Substitutions in a nanobody against a Massilimicrobiota DUF4241 protein

The starting design was a nanobody (VHH) set against a mostly beta-strand surface of a DUF4241 domain-containing protein from Massilimicrobiota. All structures and outcomes here were computed by a model, and none was tested experimentally.

Target, possibly one domain of the protein: MNNIEKITKRDNVEYIGDIELDKECTVSDPCYNMETWCMCKLKDMLPGNYHCFIKKNNDGLVSTLYIYHEKYIREPKTMIDFVSVDSGQAGFYDSDYFIKTRGKDDEEWKWYKEICSLTYHSDSSELTGGTKDKKCCVSSSGDGDGSYPLFIHKNTKGQIVSACIQYL

Starting nanobody: QVQLVESGGGLVQPGGSLRLSCAASRSDSSGLVWGWYRQAPGKERESVASHGTRGNTYYADSVKGRFTISRDNAKNTVYLQMNSLKPEDTAVYYCTTYDRDTYRESWGQGTQVTVSS

The two are predicted to dock like this:
């Protein structure tokens, strides 16, 4: 059984895609730009491919957004920071990608509108999550706006190999 | 780096209370996220409570309603008030900080809390 299957069976979570991360990951509501101090950063990520998952509660709200390096399944349990949310959503981004998209505040909020379509499916009225450009994953944030704990797990070399935002 | 000095641990009977303190011994602590972790023998270290820069708090389910984290910004000190203590709370408690400006974490040396009749 591969690691995606192990994780989906273990926690009743939904796989939402993969992202490629280098050493630095930005953790933020996509409505913030580089002028905002509310963003979190994770340094010393193990570079590579990460599997992304959401967990929903019985009311259909996203309760947790996870990322796991493809070679790891260890649940992130070390709380290190809080993620601020003002647009009812949050995500994990390759930091260079985030700077080039949201950080530059480009035209007509095109990127931001695309992110919103990943976290809310208007056809089904579903609050959910998704990935984009293999460089970001995002989800709706439980009850919406708020401040939510960020958890990580490090391997024996001190590199971050999994993380989650716990909304509920 | 931030130097952390913990105090307040000890031996207490079930149902009792303790208050842990952790003071930063150096420089401006603005921008620090404070935390308390604990580790019982033979078990994984777990997050207990955290206090963000904007007054937001997190508590592990096992301590909600019994433990309260608070912060005195003027003294660069964080507290953990532990009420209704249970034998399961027996552990070494570590004070931590995470610096949002430098992305560095710091750890105290730990203080023993023992809950036993």
């Amino acid at each position: 059984m591969n690691n995606i299957e192990k994780i989906t069976k273990r926690d009743n979570v939904e796989y939402i895609g993969d992202i490629e991360l280098d050493k630095e990951c930005t953790v933020s509501d996509p409505c913030y730009n580089m002028e905002t101090w509310c963003m979190c950063k994770l340094k010393d990520m193990l570079p590579g491919n990460y599997h992304c998952f959401i967990k929903k509660n019985n009311d259909g709200l996203v309760s947790t957004l996870y990322i796991y390096h493809e070679k790891y399944i260890r649940e992130p349990k070390t709380m290190i920071d809080f993620v601020s949310v003002d647009s009812g959503q949050a995500g994990f981004y390759d930091s260079d990608y985030f700077i080039k998209t949201r950080g530059k505040d480009d035209e007509e909020w095109k990127w931001y509108k695309e992110i919103c379509s990943l976290t809310y499916h208007s056809d089904s009225s579903e609050l959910t999550g998704g990935t984009k450009d293999k460089k970001c994953c995002v989800s709706s944030s439980g009850d919406g706006d708020g401040s939510y704990p960020l958890f990580i797990h490090k391997n024996t070399k001190g590199q971050i190999v999994s993380a989650c935002i716990q909304y509920l | 780096q931030v130097q952390l000095v913990e105090s307040g641990g000890g031996l207490v009977q079930p149902g009792g209370s303790l208050r842990l303190s952790c003071a930063a011994s150096r420089s401006d602590s603005s921008g620090l996220v404070w935390g308390w972790y604990r580790q019982a023998p033979g078990k994984e270290r777990e997050s207990v409570a955290s206090h963000g820069t904007r007054g937001n708090t997190y508590y592990a389910d096992s301590v909600k309603g019994r433990f309260t984290i608070s912060r005195d910004n003027a003294k660069n000190t964080v507290y953990l008030q532990m009420n209704s203590l249970k034998p399961e709370d027996t552990a070494v408690y570590y004070c931590t900080t995470y610096d949002r400006d430098t992305y560095r974490e710091s750890w105290g040396q730990g203080t023993q809390v023992t809950v036993s009749s």

Numbering runs sequentially along each chain, not by an antibody scheme. The nanobody's CDR2 covered target Met79, Phe82, Pro149 and Phe151, while CDR1 met Asp81 and Phe82. CDR3 reached the target's Trp37 to Lys43 stretch, along with Ile80, Asp81 and Lys154. In the framework, Tyr37 and Ser47 hydrogen bonded to the target backbone, and Glu44 paired with target Arg74.

1. The first mutant changed tyrosine 58 to tryptophan in CDR2, where the tyrosine lay against target Met79, Phe82, Pro149 and Phe151. The model rated it more likely to bind, and it became the current lead. Tryptophan touched the same residues, so its broader ring probably covered this hydrophobic patch more fully.

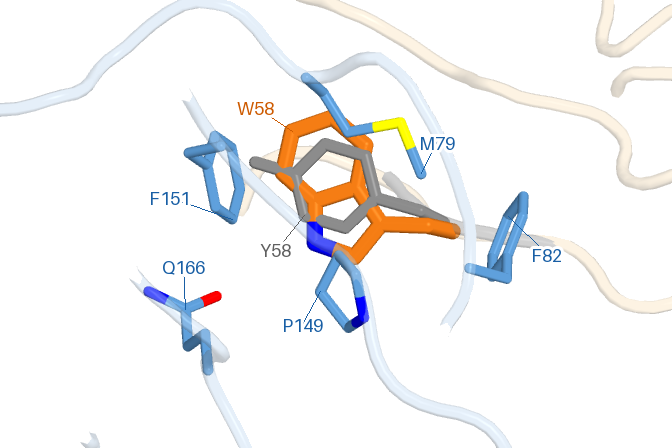
Tyrosine 58 to tryptophan near target Met79, Phe82, Pro149 and Phe151, with the old side chain gray, the new orange and target residues blue. Throughout, dashed lines are the polar contacts of just the one model drawn; a bond that most other predictions lack is treated as absent in the text.

2. Over that same patch, the next substitution was tryptophan 58 to phenylalanine. Predicted binding became far less likely. The smaller ring kept target Phe82, Pro149 and Phe151 but lost Met79, which both tyrosine and tryptophan had reached. Spanning the whole patch seemed to matter.

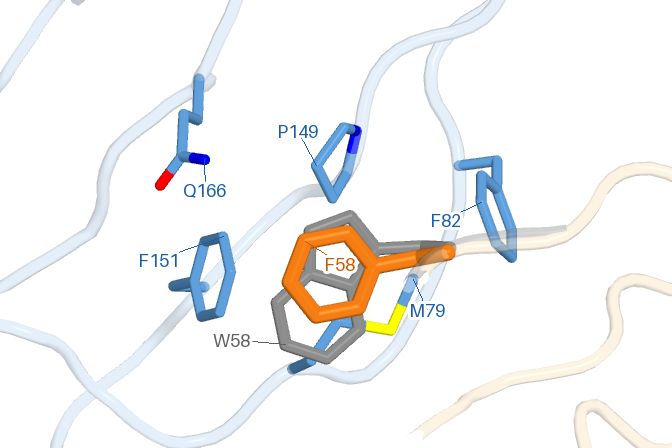
Tryptophan 58 to phenylalanine near target Met79, Phe82, Pro149 and Phe151.

3. In CDR3, tyrosine 103 to glutamine replaced a ring resting on target Lys41 and Lys43. This mutant was less likely to bind, by the model. Glutamine touched target Leu42 and Lys43 and hydrogen bonded to the Lys43 backbone, but nanobody Tyr98 lost its contacts with target Lys41 and Asp81. The new bond apparently could not repay the missing ring and the disturbance nearby.

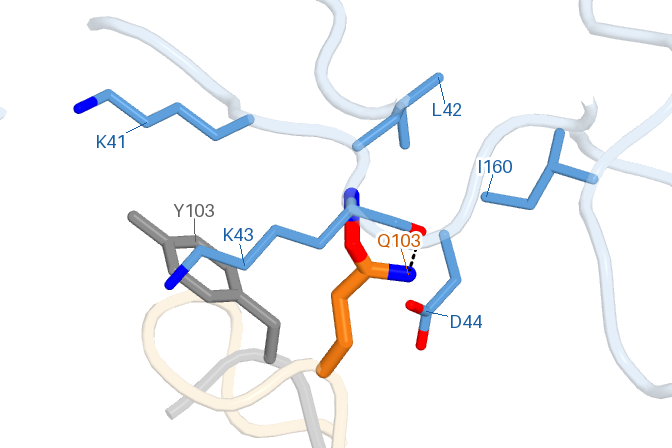
Tyrosine 103 to glutamine near target Lys41, Leu42 and Lys43.

4. Changing tyrosine 103 to tryptophan enlarged the ring beside those target lysines. Binding was predicted to be more likely, and the substitution joined Trp58 in the current lead. Tryptophan kept both lysines and added target Cys40. A lysine's long hydrocarbon stem can lie along an aromatic face, which may explain the preference for a wide ring.

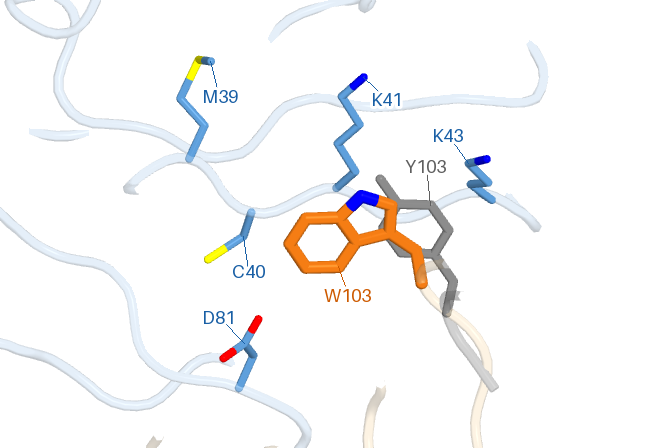
Tyrosine 103 to tryptophan near target Cys40, Lys41 and Lys43.

5. Also in CDR3, tyrosine 98 to histidine altered a residue that hydrogen bonded to the backbone of target Lys41 and leaned on Ile80 and Asp81. The model judged this mutant much less likely to bind. Histidine only grazed Ile80 and Asp81 and lacked the bond, probably because it was too short to bridge the two target segments.

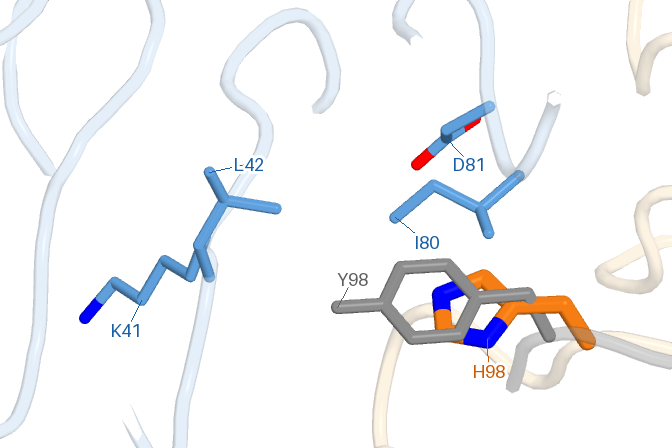
Tyrosine 98 to histidine near target Lys41, Ile80 and Asp81.

6. Tyrosine 98 to leucine put a purely hydrophobic side chain in place of that link between target Lys41, Ile80 and Asp81. It came out less likely to bind in the prediction. Leucine kept only the Asp81 contact, suggesting that nonpolar bulk could not replace tyrosine's reach and hydroxyl.

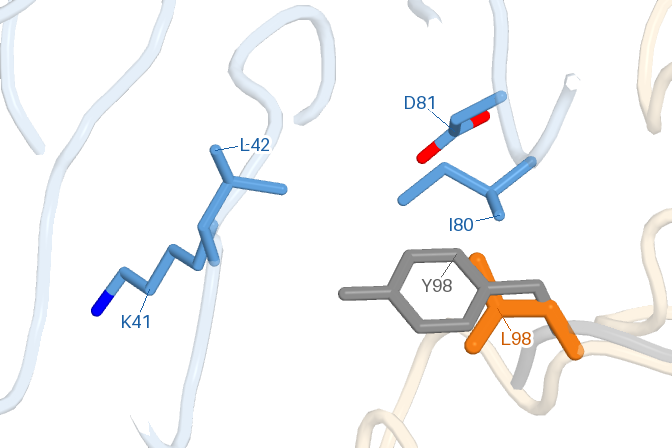
Tyrosine 98 to leucine near target Lys41, Ile80 and Asp81.

7. The substitution of glutamate 105 to tryptophan involved the CDR3 residue that formed a salt bridge with target Lys154. By the model, binding was far less likely. Tryptophan settled against target Thr78 and Ile80, but that packing appeared to be a poor trade for the charge pair.

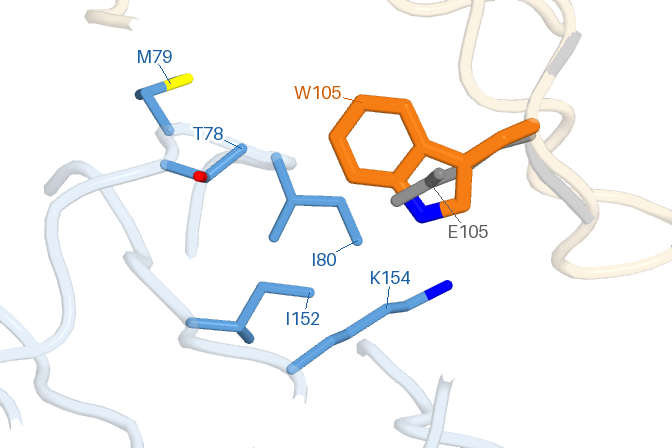
Glutamate 105 to tryptophan near target Thr78, Ile80 and Lys154.

8. With tyrosine 98 to threonine, a short, branched alcohol replaced the ring spanning target Lys41, Ile80 and Asp81. The predicted likelihood of binding fell sharply. Threonine hydrogen bonded to the backbone of Ile80 instead of Lys41 and lost the packing, so a hydroxyl without the ring seemed insufficient.

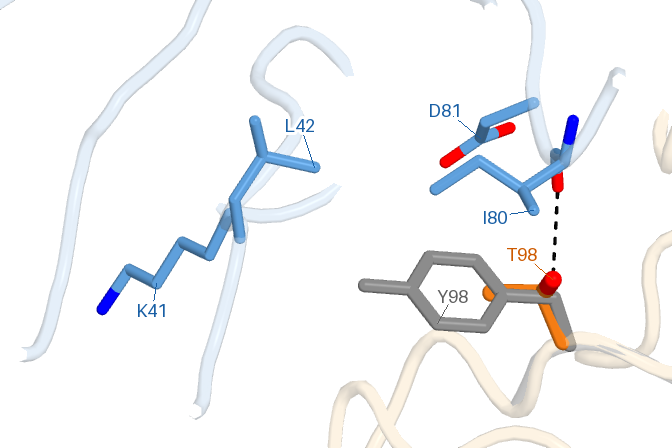
Tyrosine 98 to threonine near target Lys41, Ile80 and Asp81.

9. Serine 50 to methionine lengthened a small CDR2 residue tucked against target Met79 and Phe82. The mutant was modelled as much less likely to bind. Methionine kept both contacts and added target Ile80, while nanobody Val33 lost target Phe82. The contacts alone did not explain so large a drop, though crowding was plausible.

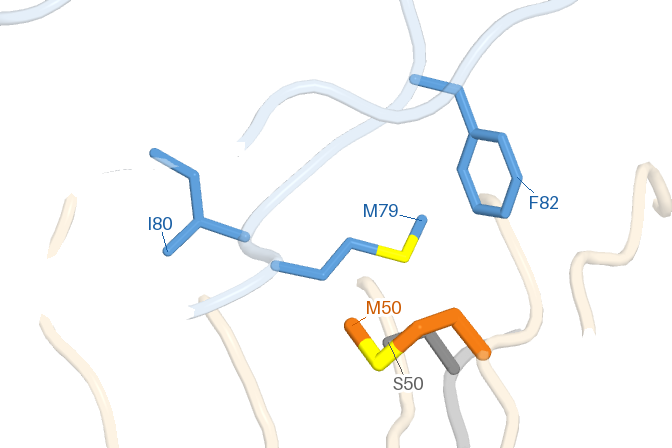
Serine 50 to methionine near target Met79, Ile80 and Phe82.

10. Another mutant took tyrosine 98 to serine, again at the position touching target Lys41, Ile80 and Asp81. The model found it far less likely to bind than the current lead. Serine merely brushed Ile80. Like the other replacements here, it lost the Lys41 bond, presumably for lack of reach.

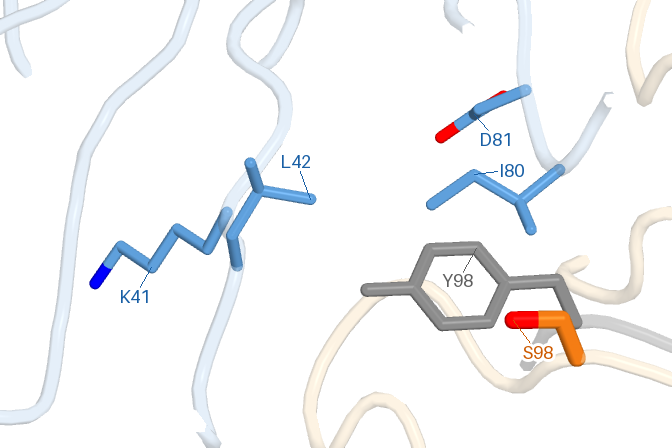
Tyrosine 98 to serine near target Lys41, Ile80 and Asp81.

11. In CDR2, asparagine 56 to glutamate changed a residue that touched target Phe82 and hydrogen bonded to Ser147. This one was more likely to bind, by the model, and was carried forward with Trp58 and Trp103. Glutamate kept both contacts, and nanobody Arg100 gained a bond to the backbone of target Trp37. A carboxylate may accept the serine's hydrogen bond better than an amide, though the contacts did not settle the cause.

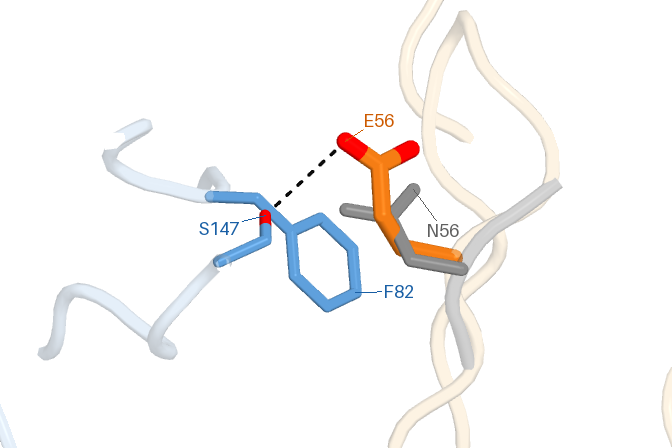
Asparagine 56 to glutamate near target Phe82 and Ser147.

12. Serine 50 to threonine added a methyl group beside target Met79 and Phe82. Predicted binding was about as likely as before, so serine stayed. Threonine held the same contacts, suggesting room for a little extra bulk. Nanobody Val33 lost target Phe82 here too, so that loss alone probably did not explain the methionine result.

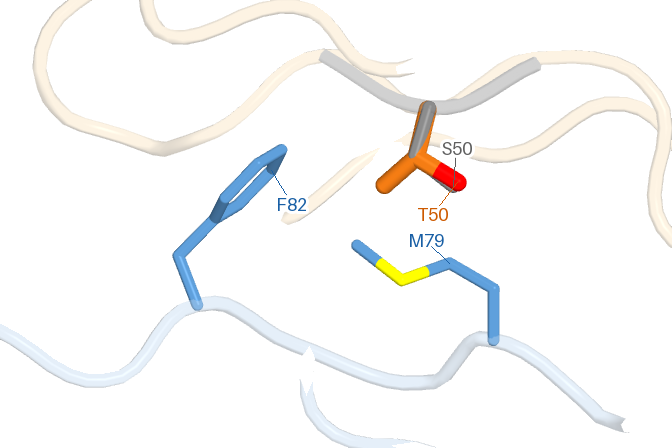
Serine 50 to threonine near target Met79 and Phe82.

13. Arginine 100 to valine replaced a CDR3 residue that formed a salt bridge with target Asp81 and hydrogen bonded to the backbone at Trp37 and Met39. The modelled chance of binding dropped steeply. Valine made only glancing contact with Asp81, and nanobody Glu44 also parted from target Arg74. Arginine's length, charge and hydrogen bond donors probably all helped tie these target segments to CDR3.

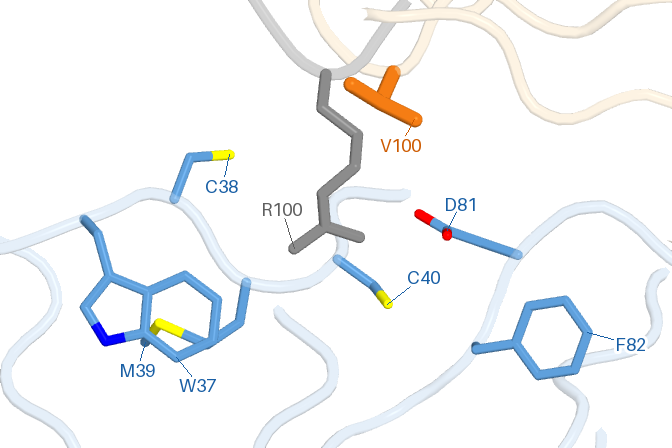
Arginine 100 to valine near target Trp37, Met39 and Asp81.

14. Glutamate 56 to tryptophan placed a large ring where the acid had met target Phe82 and Ser147. The model ranked it less likely to bind. Tryptophan lay against Phe82, Gly146 and Ser147 of the target, but the Ser147 hydrogen bond disappeared, as did one between nanobody Arg54 and target Ser84. This spot seemed to value polar bonds over added surface.

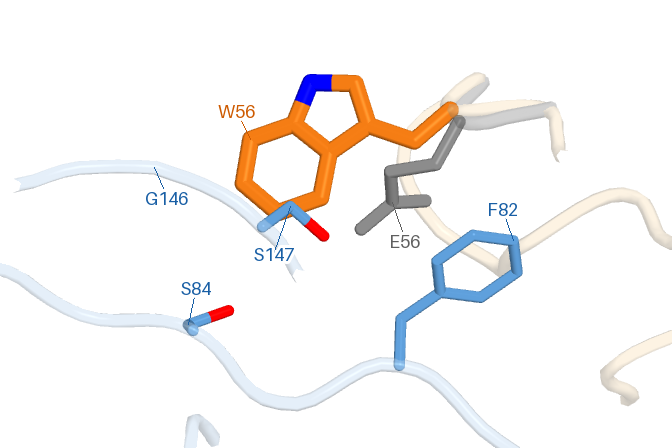
Glutamate 56 to tryptophan near target Phe82, Ser84, Gly146 and Ser147.

15. Aspartate 101 to histidine changed a CDR3 residue with no lasting hold on the target. The predicted likelihood of binding was essentially unchanged, and the current lead kept aspartate. Histidine found no consistent partner either, which probably explained the indifference.

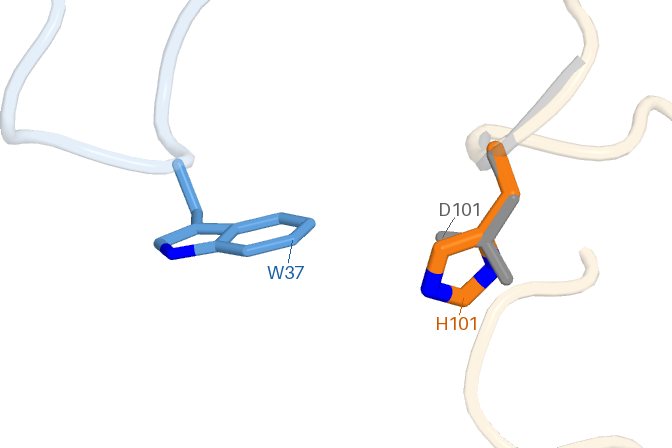
Aspartate 101 to histidine, shown with target Trp37.

16. Tryptophan 58 to leucine put an aliphatic side chain over target Met79, Phe82, Pro149 and Phe151. The result was much less likely to bind, according to the model. Like phenylalanine, leucine missed Met79, and nanobody Ser47 also lost its bond to that residue's backbone. Hydrophobicity without sufficient span again seemed inadequate.

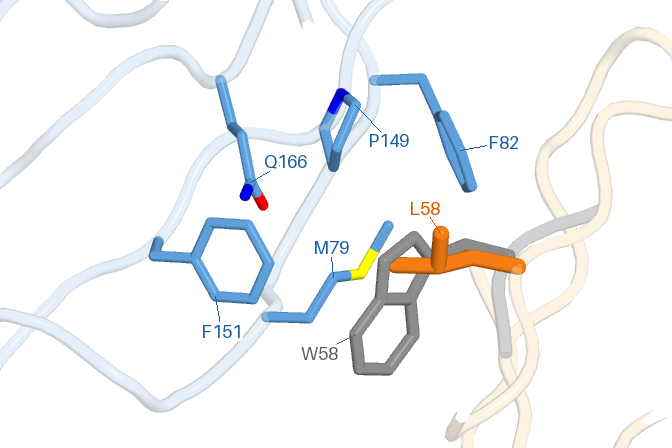
Tryptophan 58 to leucine near target Met79, Phe82, Pro149 and Phe151.

17. In CDR1, valine 33 to arginine brought a positive charge to a position touching target Asp81 and Phe82. Binding became less likely in the model. Arginine touched Asp81 without forming a salt bridge and lost Phe82. Hydrogen bonds from nanobody Arg54 to target Ser84 and from nanobody Arg100 to target Met39 also went, perhaps because another arginine crowded or repelled them.

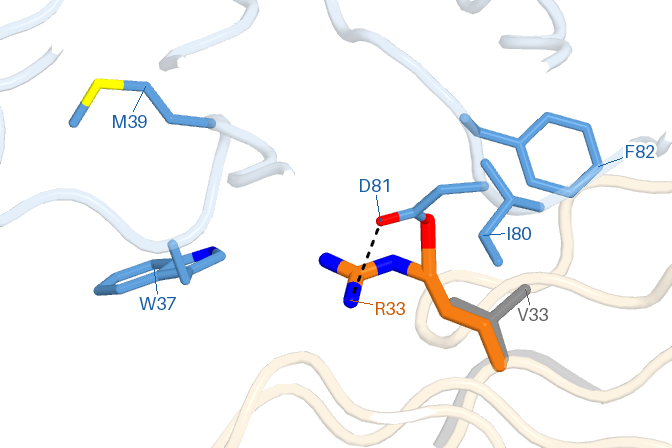
Valine 33 to arginine near target Met39, Asp81 and Phe82.

18. Glycine 52 to glutamate added a side chain at a CDR2 position that only skimmed target Phe82. The model rated this mutant far less likely to bind. It could not place the nanobody with confidence, so there were no reliable contacts to interpret. The position may lack room, or the loop may need glycine's backbone freedom.

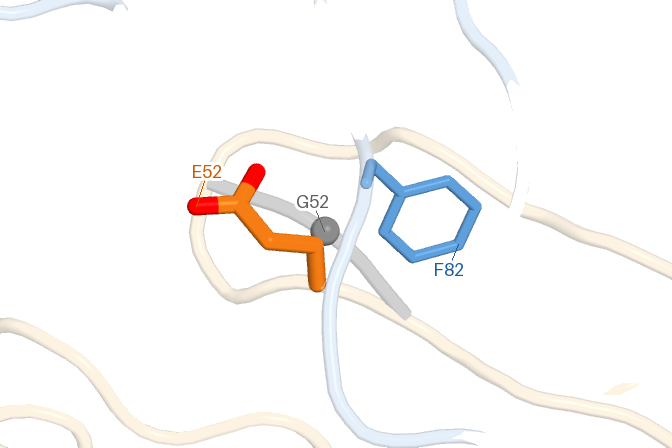
Glycine 52 to glutamate, shown with target Phe82.

The best design was mutant 11, combining tyrosine 58 to tryptophan, tyrosine 103 to tryptophan and asparagine 56 to glutamate. By the model, it was far more likely to bind than the start. Its confidently predicted interface also included a salt bridge from nanobody Arg104 to target Asp44.

Final nanobody: QVQLVESGGGLVQPGGSLRLSCAASRSDSSGLVWGWYRQAPGKERESVASHGTRGETWYADSVKGRFTISRDNAKNTVYLQMNSLKPEDTAVYYCTTYDRDTWRESWGQGTQVTVSS

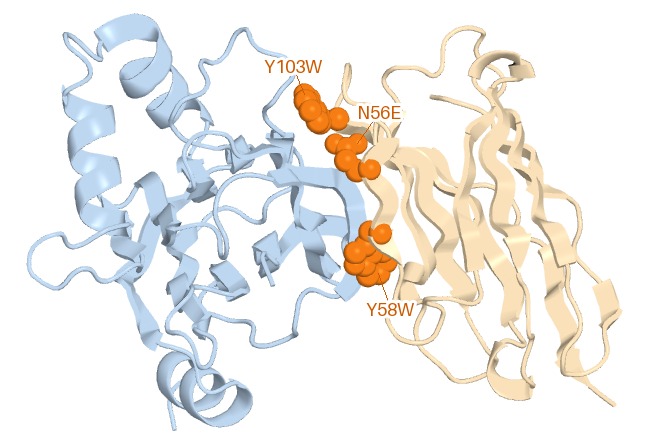
The final complex, with the target pale blue, the nanobody pale orange and the substituted side chains Glu56, Trp58 and Trp103 as orange spheres.

For this target, the predictions favored broad aromatic rings at two binder positions: Trp58 across the target's Met79, Phe82, Pro149 and Phe151 patch, and Trp103 against target Cys40, Lys41 and Lys43. They also favored side chains that reached specific polar partners: binder Tyr98 to the target Lys41 backbone, Arg100 to target Asp81 and the Trp37 and Met39 backbone, Glu105 to target Lys154, and Glu56 to target Ser147. Binder positions near target Phe82 otherwise did best kept small, with valine at 33, serine or threonine at 50 and glycine at 52. The predictions argued against shortening binder residues 58, 98 or 100, removing the ring at 103, putting long side chains at the small positions, and trading a salt bridge or hydrogen bond for hydrophobic bulk.